Designing a minibinder against a YafQ family toxin

The starting design is a 94-residue minibinder that lays a strand and a helix against its target, a YafQ family toxin from a type II toxin-antitoxin system of the Patescibacteria group.

Target sequence: MKTVKWRKSFKKDYNKLDNNKKRAWAAALRLLYYDPKNKKLRRHKLKGKYKGLESIDITPDLRALFFENNNKFVFYYLKNHNQLYS

Starting binder: MENNLSLEVDLKTGKPVKITKTSEEEKPPPGTPSLPIEFKDEDKKSPSITIWKDGKYLKARLKPLDPKAPISKEQLQMAKDLLLVRAEEIKKKQ

Structure prediction before any mutation:
């Protein structure tokens, strides 16, 4: 059983979301936890600035960036396309 | 003060039954699959959100690690969203 943690930076990004995007985050988290290989997540490892983190899709434009080990998911950021590739 | 939050959704209808603040911690029965979520803030005080199925209801409980620490607005919103998302998914399968 894994726990889900979020960093201060993630909480900051989360607070900027409207309610629809917050709901979309919850849906993505549920998929990650119960169906972690679901292709809707488009889960992949990141390179460069975010090396060591993975990405999952929240909305067509919004991504959650996280780390996973044996015991937990740790969420670092919520970023849109421009923020990821600027 | 004890500010545990309990939320129930009727799985048959998919509609919220109640949201209550309670001093008593409701826990999933032993062996019940659940989703514990810890919000790791800078000071190590991490509330938990636990979601489980209890018969025809889907239940959530928010428990602060420190019983005197208030549950944050963000934690409450995320727990509510997780519960409602799960309830909608169960409703769609029925």
């Amino acid at each position: 059983m894994k726990t889900v943690k979020w960093r201060k930076s993630f909480k900051k990004d989360y607070n900027k979301l409207d309610n629809n995007k917050k709901r979309a985050w919850a849906a993505a988290l549920r998929l990650l936890y119960y169906d972690p290989k679901n292709k809707k997540l488009r889960r992949h490892k990141l390179k460069g600035k975010y090396k060591g983190l993975e990405s999952i899709d929240i909305t067509p434009d919004l991504r959650a960036l996280f780390f996973e080990n044996n015991n937990k998911f740790v969420f670092y950021y919520l970023k849109n396309h421009n923020q990821l590739y600027s | 003060m004890e500010n545990n939050l309990s939320l129930e959704v009727d799985l048959k209808t998919g509609k919220p039954v109640k949201i209550t603040k309670t001093s008593e911690e409701e826990k999933p029965p032993p062996g019940t699959p659940s989703l514990p979520i810890e919000f790791k803030d800078e000071d190590k005080k991490s509330p938990s959100i636990t979601i489980w199925k209890d018969g025809k209801y889907l239940k959530a409980r928010l428990k602060p690690l420190d019983p005197k620490a208030p549950i944050s607005k963000e934690q409450l919103q995320m727990a509510k969203d997780l519960l409602l998302v799960r309830a909608e998914e169960i409703k769609k399968k029925q």

The binder's third strand, from Leu35 to Lys40, forms backbone hydrogen bonds with target Val4 and Trp6. Its helix, from Glu74 to Glu89, crosses the toxin's helical face and makes salt bridges with target Arg23 and Arg30. All structures and binding effects here are computed, so treat them as plausible estimates rather than measurements. Each step edits the running best, initially this design.

1. Does binding get worse or better on changing aspartate 81 to valine? Worse, the prediction says. Binder Asp81 rests against target Arg23 and forms a salt bridge with it, whereas the variant cannot be placed reliably on the toxin. Valine has no charge to offer the arginine, which probably contributes.

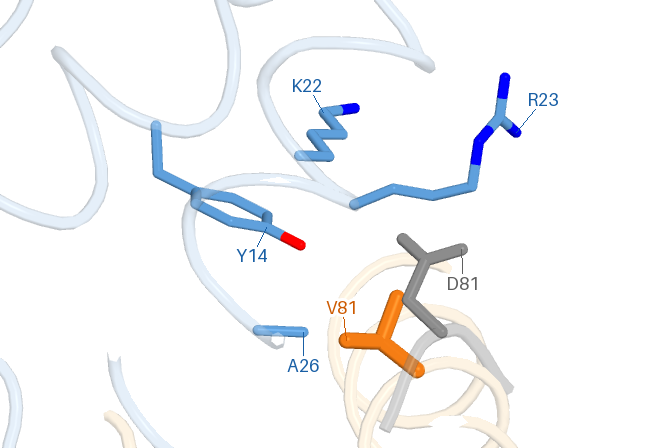
Binder aspartate 81 (gray) to valine (orange), with target Tyr14, Lys22, Arg23 and Ala26 in blue. Only one of the repeated predictions is pictured each time, with dashes for its possible hydrogen bonds; the text counts only contacts that most of the models share.

2. Would you expect phenylalanine 39 to tryptophan, together with valine 85 to isoleucine, to help the binder engage? No, the pair is expected to hinder it severely. Binder Phe39 lies against target Trp6, and binder Val85 against target Ala26, Ala27 and Arg30. With both enlarged, no dependable binding arrangement emerges. Crowding is plausible, but neither edit can be blamed alone.

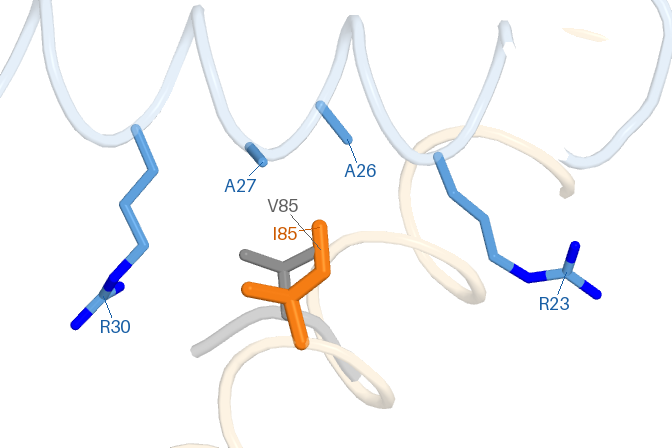
Valine 85 to isoleucine, beside target Arg23, Ala26, Ala27 and Arg30.

3. How does binding shift, if at all, with valine 85 to phenylalanine? It is predicted to shift downward. The valine sits close to the target helix at Ala26 and Ala27, where an aromatic ring may lack room. The variant's placement is too uncertain to assign new contacts.

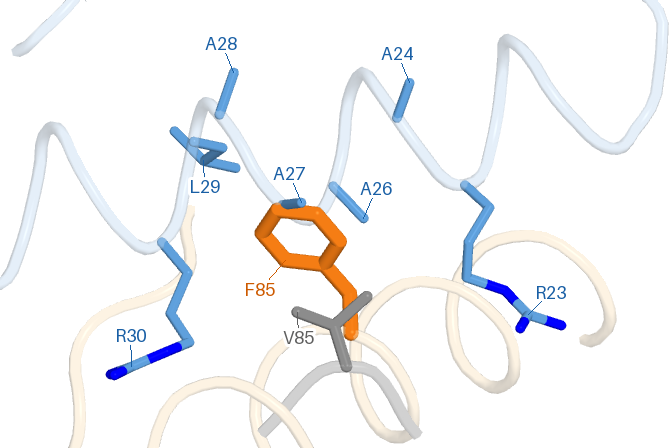
Valine 85 to phenylalanine, overlaid on the earlier pose near target Arg23, Ala26, Ala27 and Arg30.

4. Would ordering glutamate 74 to aspartate plus arginine 86 to lysine give you a better binder? No, a worse one by prediction. Binder Glu74 touches target Trp6, Lys11 and Tyr14 and hydrogen-bonds to Asn15, while binder Arg86 lies against the like-charged target Arg30. The variant finds no convincing position. Both edits preserve charge, so reach or shape may matter at either site.

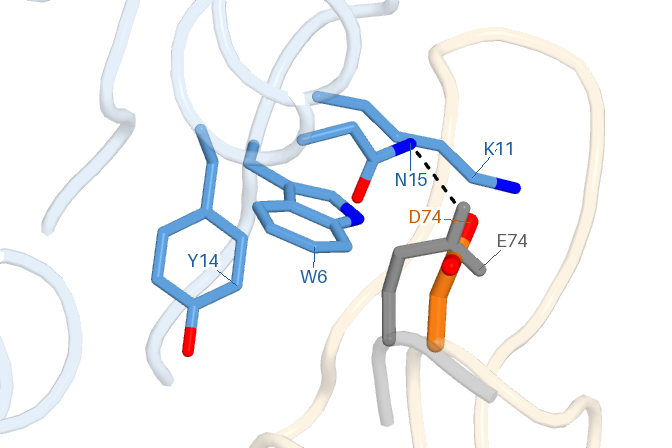
Glutamate 74 to aspartate, with target Trp6, Lys11, Tyr14 and Asn15.

5. Assume leucine 35 to methionine is introduced. Is binding predicted to drop? No, it is predicted to rise sharply, and this becomes the running best. Leucine touches only target Tyr33, while methionine also reaches Arg30 and Tyr34. Nearby, binder Pro36 gains a backbone hydrogen bond to target Tyr33, binder Ile37 meets the same tyrosine, and binder Glu38 pairs backbones with target Lys2. The longer, flexible side chain seems to let the strand settle in.

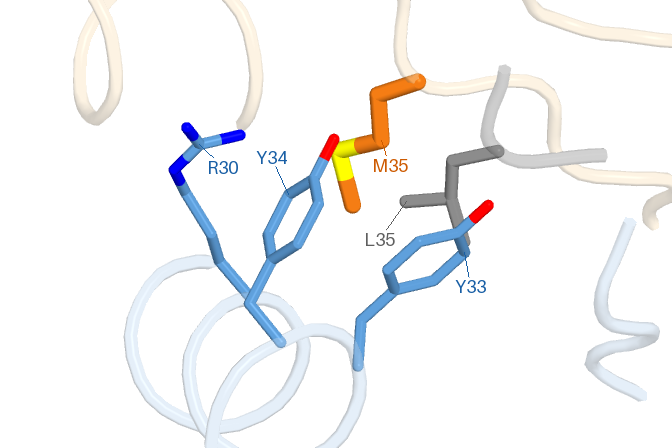
Leucine 35 to methionine, with target Arg30, Tyr33 and Tyr34.

6. Which direction does binding move with glutamate 42 to phenylalanine? Steeply downward, as modelled. Glu42, in a binder loop, makes a backbone hydrogen bond with target Trp6 and leans on Lys8. The variant yields no trustworthy complex. A large nonpolar ring may be ill suited to this spot beside a positive charge.

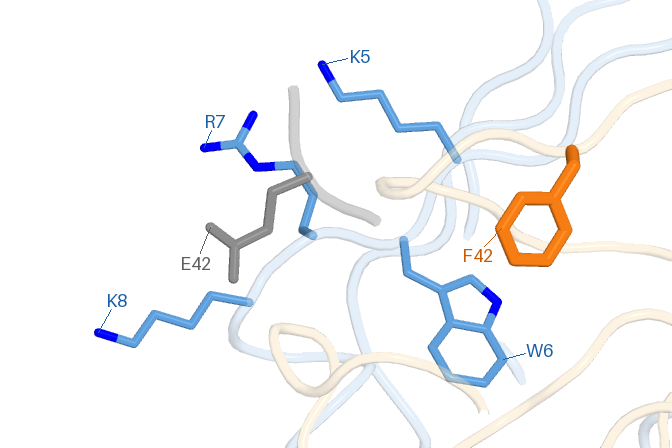
Glutamate 42 to phenylalanine, overlaid on the earlier pose near target Lys5, Trp6, Arg7 and Lys8.

7. Can you tell whether binding gets worse or better with methionine 35 to threonine? Far worse, according to the prediction. Threonine keeps target Tyr34 but loses Arg30 and Tyr33, and both hydrogen bonds gained in step 5 disappear. Despite new contacts elsewhere, a short, branched side chain appears unable to anchor this end of the strand.

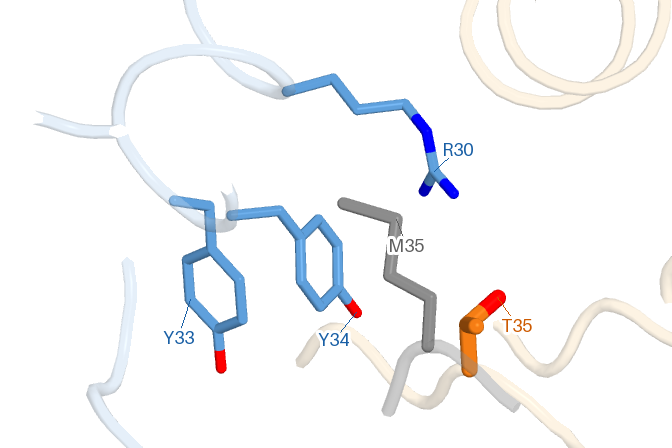
Methionine 35 to threonine, with target Arg30, Tyr33 and Tyr34.

8. Would you expect proline 36 to isoleucine, with glutamate 42 to aspartate, to aid engagement? Yes, the pair is predicted to help, and both edits join the running best. Binder Ile36 retains proline's contacts with target Met1 and Tyr33 and adds a backbone hydrogen bond to Lys2. Binder Asp42 keeps the bond to target Trp6 but draws away from Lys8. Isoleucine supplies the backbone NH that proline lacks, a plausible benefit, though this step cannot separate the edits.

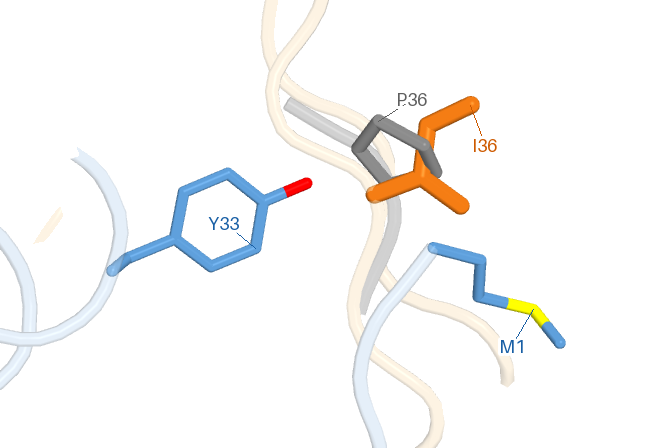
Proline 36 to isoleucine, with target Met1 and Tyr33.

9. Can you say how binding shifts, if at all, with aspartate 81 to methionine? Computed binding shifts far downward. Methionine still touches target Arg23 and reaches Asn19, but the salt bridge goes, and binder Glu74 no longer nestles against target Tyr14 and Asn15. Together with step 1, this suggests that the negative charge matters here.

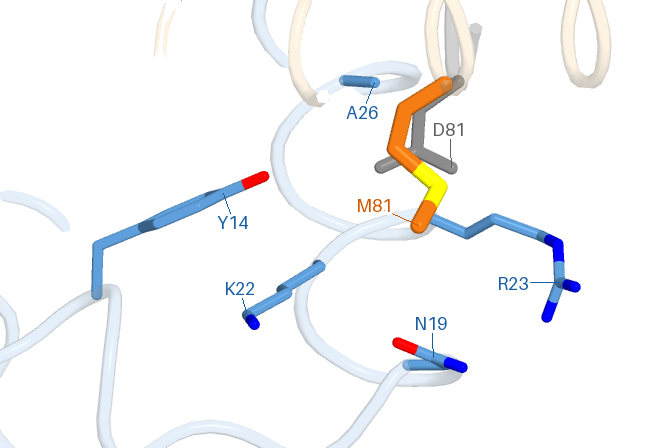
Aspartate 81 to methionine, near target Tyr14, Asn19, Lys22, Arg23 and Ala26.

10. Would a design carrying aspartate 41 to phenylalanine and valine 85 to tyrosine be a better binder to order? No, it is predicted to be worse. Binder Phe41 touches target Trp6 and Lys11 but gives up aspartate's salt bridge to that lysine. Binder Tyr85 keeps target Ala27 while trading Arg23 and Ala26 for Arg30, and the bridge from binder Asp81 to target Arg23 breaks. The lost charge pairs may explain the decline, with either edit contributing.

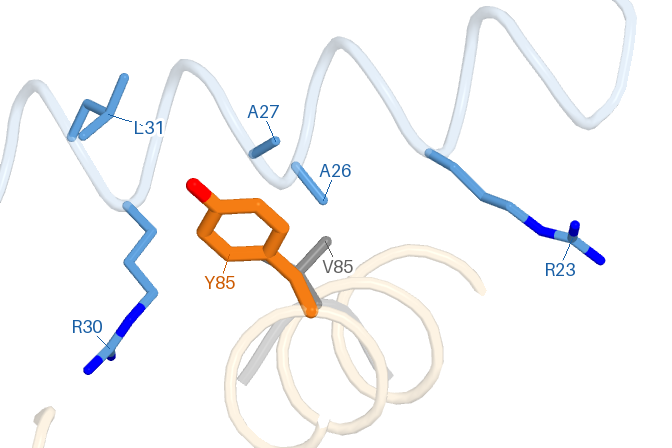
Valine 85 to tyrosine, near target Arg23, Ala26, Ala27, Arg30 and Leu31.

11. Suppose lysine 40 to glutamate is introduced. Is binding predicted to fall? No, it is predicted to rise, and the edit enters the running best. Binder Lys40 sits beside target Lys5 and Lys72, all positively charged. Glutamate forms salt bridges with both and preserves the backbone hydrogen bonds to target Val4 and Trp6. Turning repulsion into attraction is the likely gain.

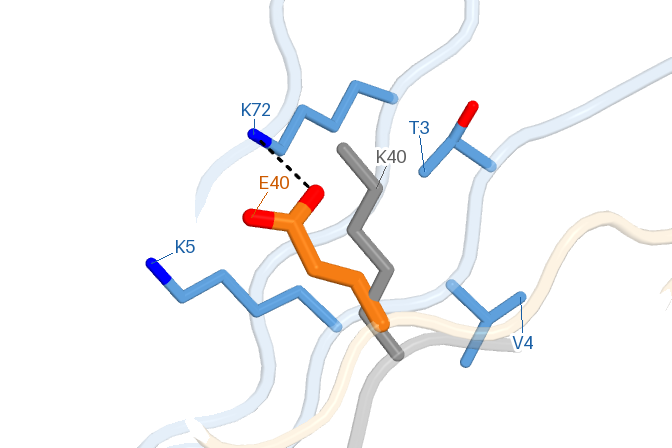
Lysine 40 to glutamate, with target Thr3, Val4, Lys5 and Lys72.

12. Which way does binding move with serine 34 to proline? Predicted binding stays about flat, so serine remains. Either residue in this binder loop only grazes target Tyr33 and Tyr34. Binder Met35 loses a backbone hydrogen bond to target Tyr34, apparently at little cost.

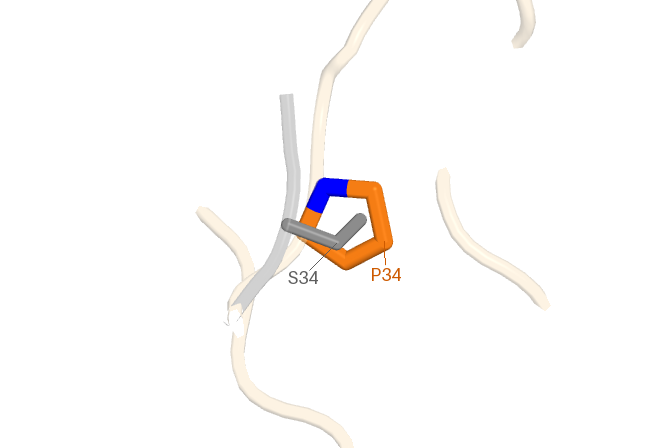
Serine 34 to proline, with no target residue near enough to draw.

13. Does binding get worse or better with methionine 35 to glutamine? Much worse, as computed. Glutamine hydrogen-bonds to target Arg30 and touches Tyr34, but lets go of Tyr33. Binder Ile36 also loses its hold on target Met1, Lys2 and Tyr33. Since glutamine is about as long as methionine, the site seems to need nonpolar character as well as reach.

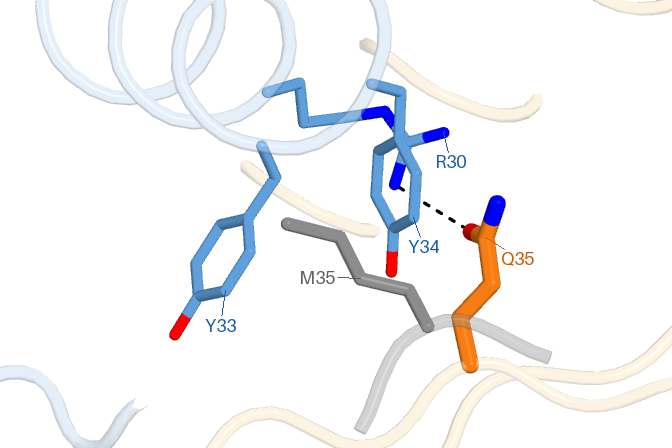
Methionine 35 to glutamine, with target Arg30, Tyr33 and Tyr34.

14. Would you expect glutamate 74 to isoleucine to help the binder engage? No, it is predicted to be a major hindrance. Isoleucine touches the same target residues, Trp6, Lys11, Tyr14 and Asn15, but loses the hydrogen bond to Asn15. That bond, and perhaps the negative charge near target Lys11, seems to supply something that packing cannot.

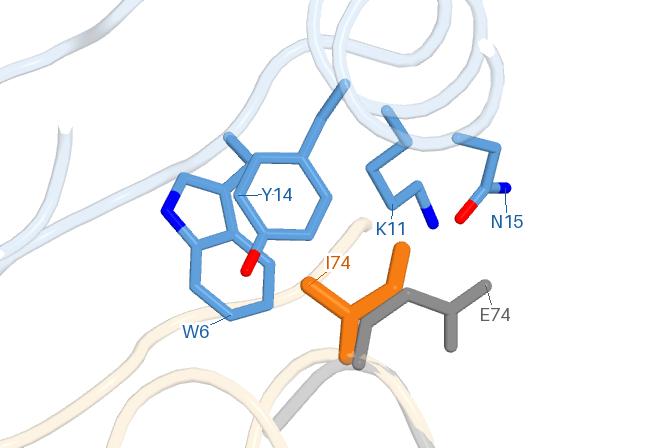
Glutamate 74 to isoleucine, with target Trp6, Lys11, Tyr14 and Asn15.

15. How, if at all, does binding shift with isoleucine 36 to proline? It shifts downward in the prediction. The backbone hydrogen bond to target Lys2 vanishes, as do binder Met35's bond to target Tyr34 and binder Glu40's salt bridge to target Lys5. Because binder Asp42 stays in place, this reversal isolates position 36 and supports the idea that its backbone NH helps the strands pair.

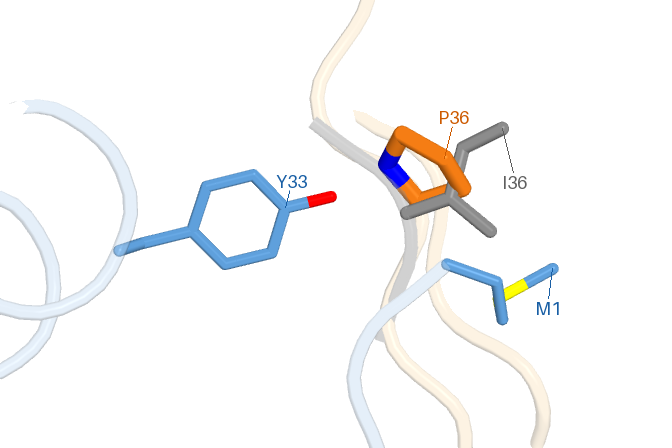
Isoleucine 36 to proline, with target Met1 and Tyr33.

16. Would ordering methionine 78 to isoleucine give you a better binder than the running best? No, a roughly equivalent one is predicted, and methionine stays. Isoleucine keeps the contact with target Trp25 and adds Trp6, while the binder helix loses contacts elsewhere with target Lys11 and Arg23. These changes may cancel out.

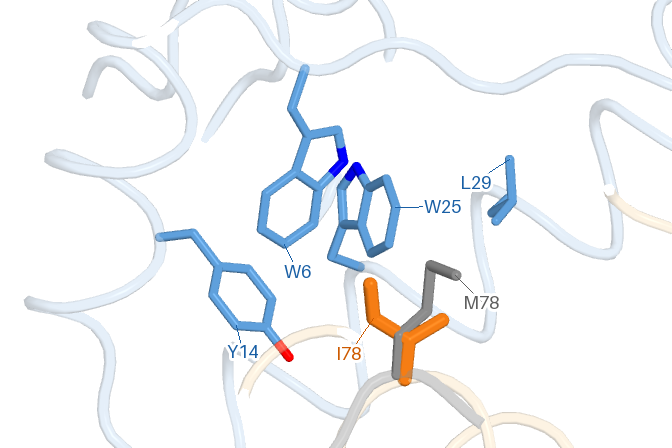
Methionine 78 to isoleucine, with target Trp6, Tyr14, Trp25 and Leu29.

17. Assume aspartate 42 to histidine is introduced. Is binding predicted to drop? No, it is predicted to stay about level, and aspartate is retained. In the running best, binder Asp42 only brushes target Lys8, and histidine makes no lasting contact, so there seems little to gain or lose.

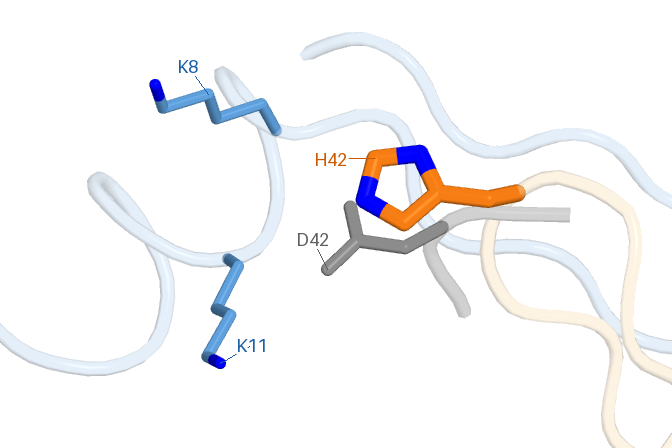
Aspartate 42 to histidine, with target Lys8 and Lys11.

The overall best is the design from step 11, which carries leucine 35 to methionine, proline 36 to isoleucine, lysine 40 to glutamate and glutamate 42 to aspartate. Its interface is modelled with confidence, and it is predicted to bind far better than the starting design.

Final binder: MENNLSLEVDLKTGKPVKITKTSEEEKPPPGTPSMIIEFEDDDKKSPSITIWKDGKYLKARLKPLDPKAPISKEQLQMAKDLLLVRAEEIKKKQ

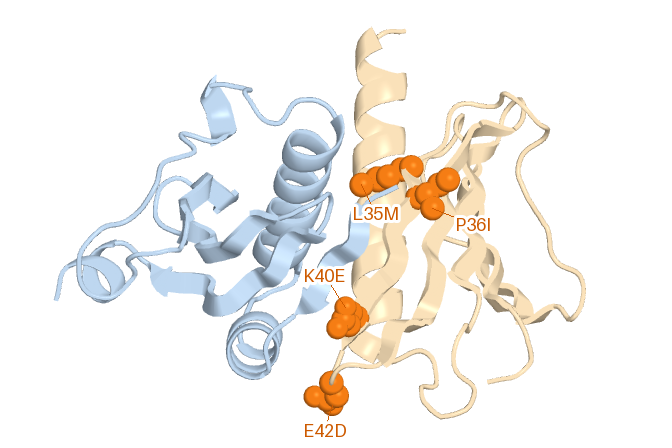
The final complex, with the target pale blue, the binder pale orange and side chains that differ from the start as orange spheres.

Against this target, the predictions favor a binder strand that pairs with the backbone of target Lys2, Val4 and Trp6. Binder position 35 does best with long, flexible, nonpolar methionine against target Tyr33 and Tyr34, where leucine, threonine and glutamine all fall well short. Position 36 favors a residue with a backbone NH, such as isoleucine, over proline. Position 40 favors an acid facing target Lys5 and Lys72.

On the binder helix, the predictions favor keeping Glu74 for its hydrogen bond to target Asn15, Asp81 for its salt bridge to target Arg23, and compact Val85 against target Ala26 and Ala27. They argue against nonpolar replacements for those two acids, aromatic rings at binder position 85, and phenylalanine at 42. There is some latitude elsewhere in the binder, since proline at 34, histidine at 42 and isoleucine at 78 each leave predicted binding about the same.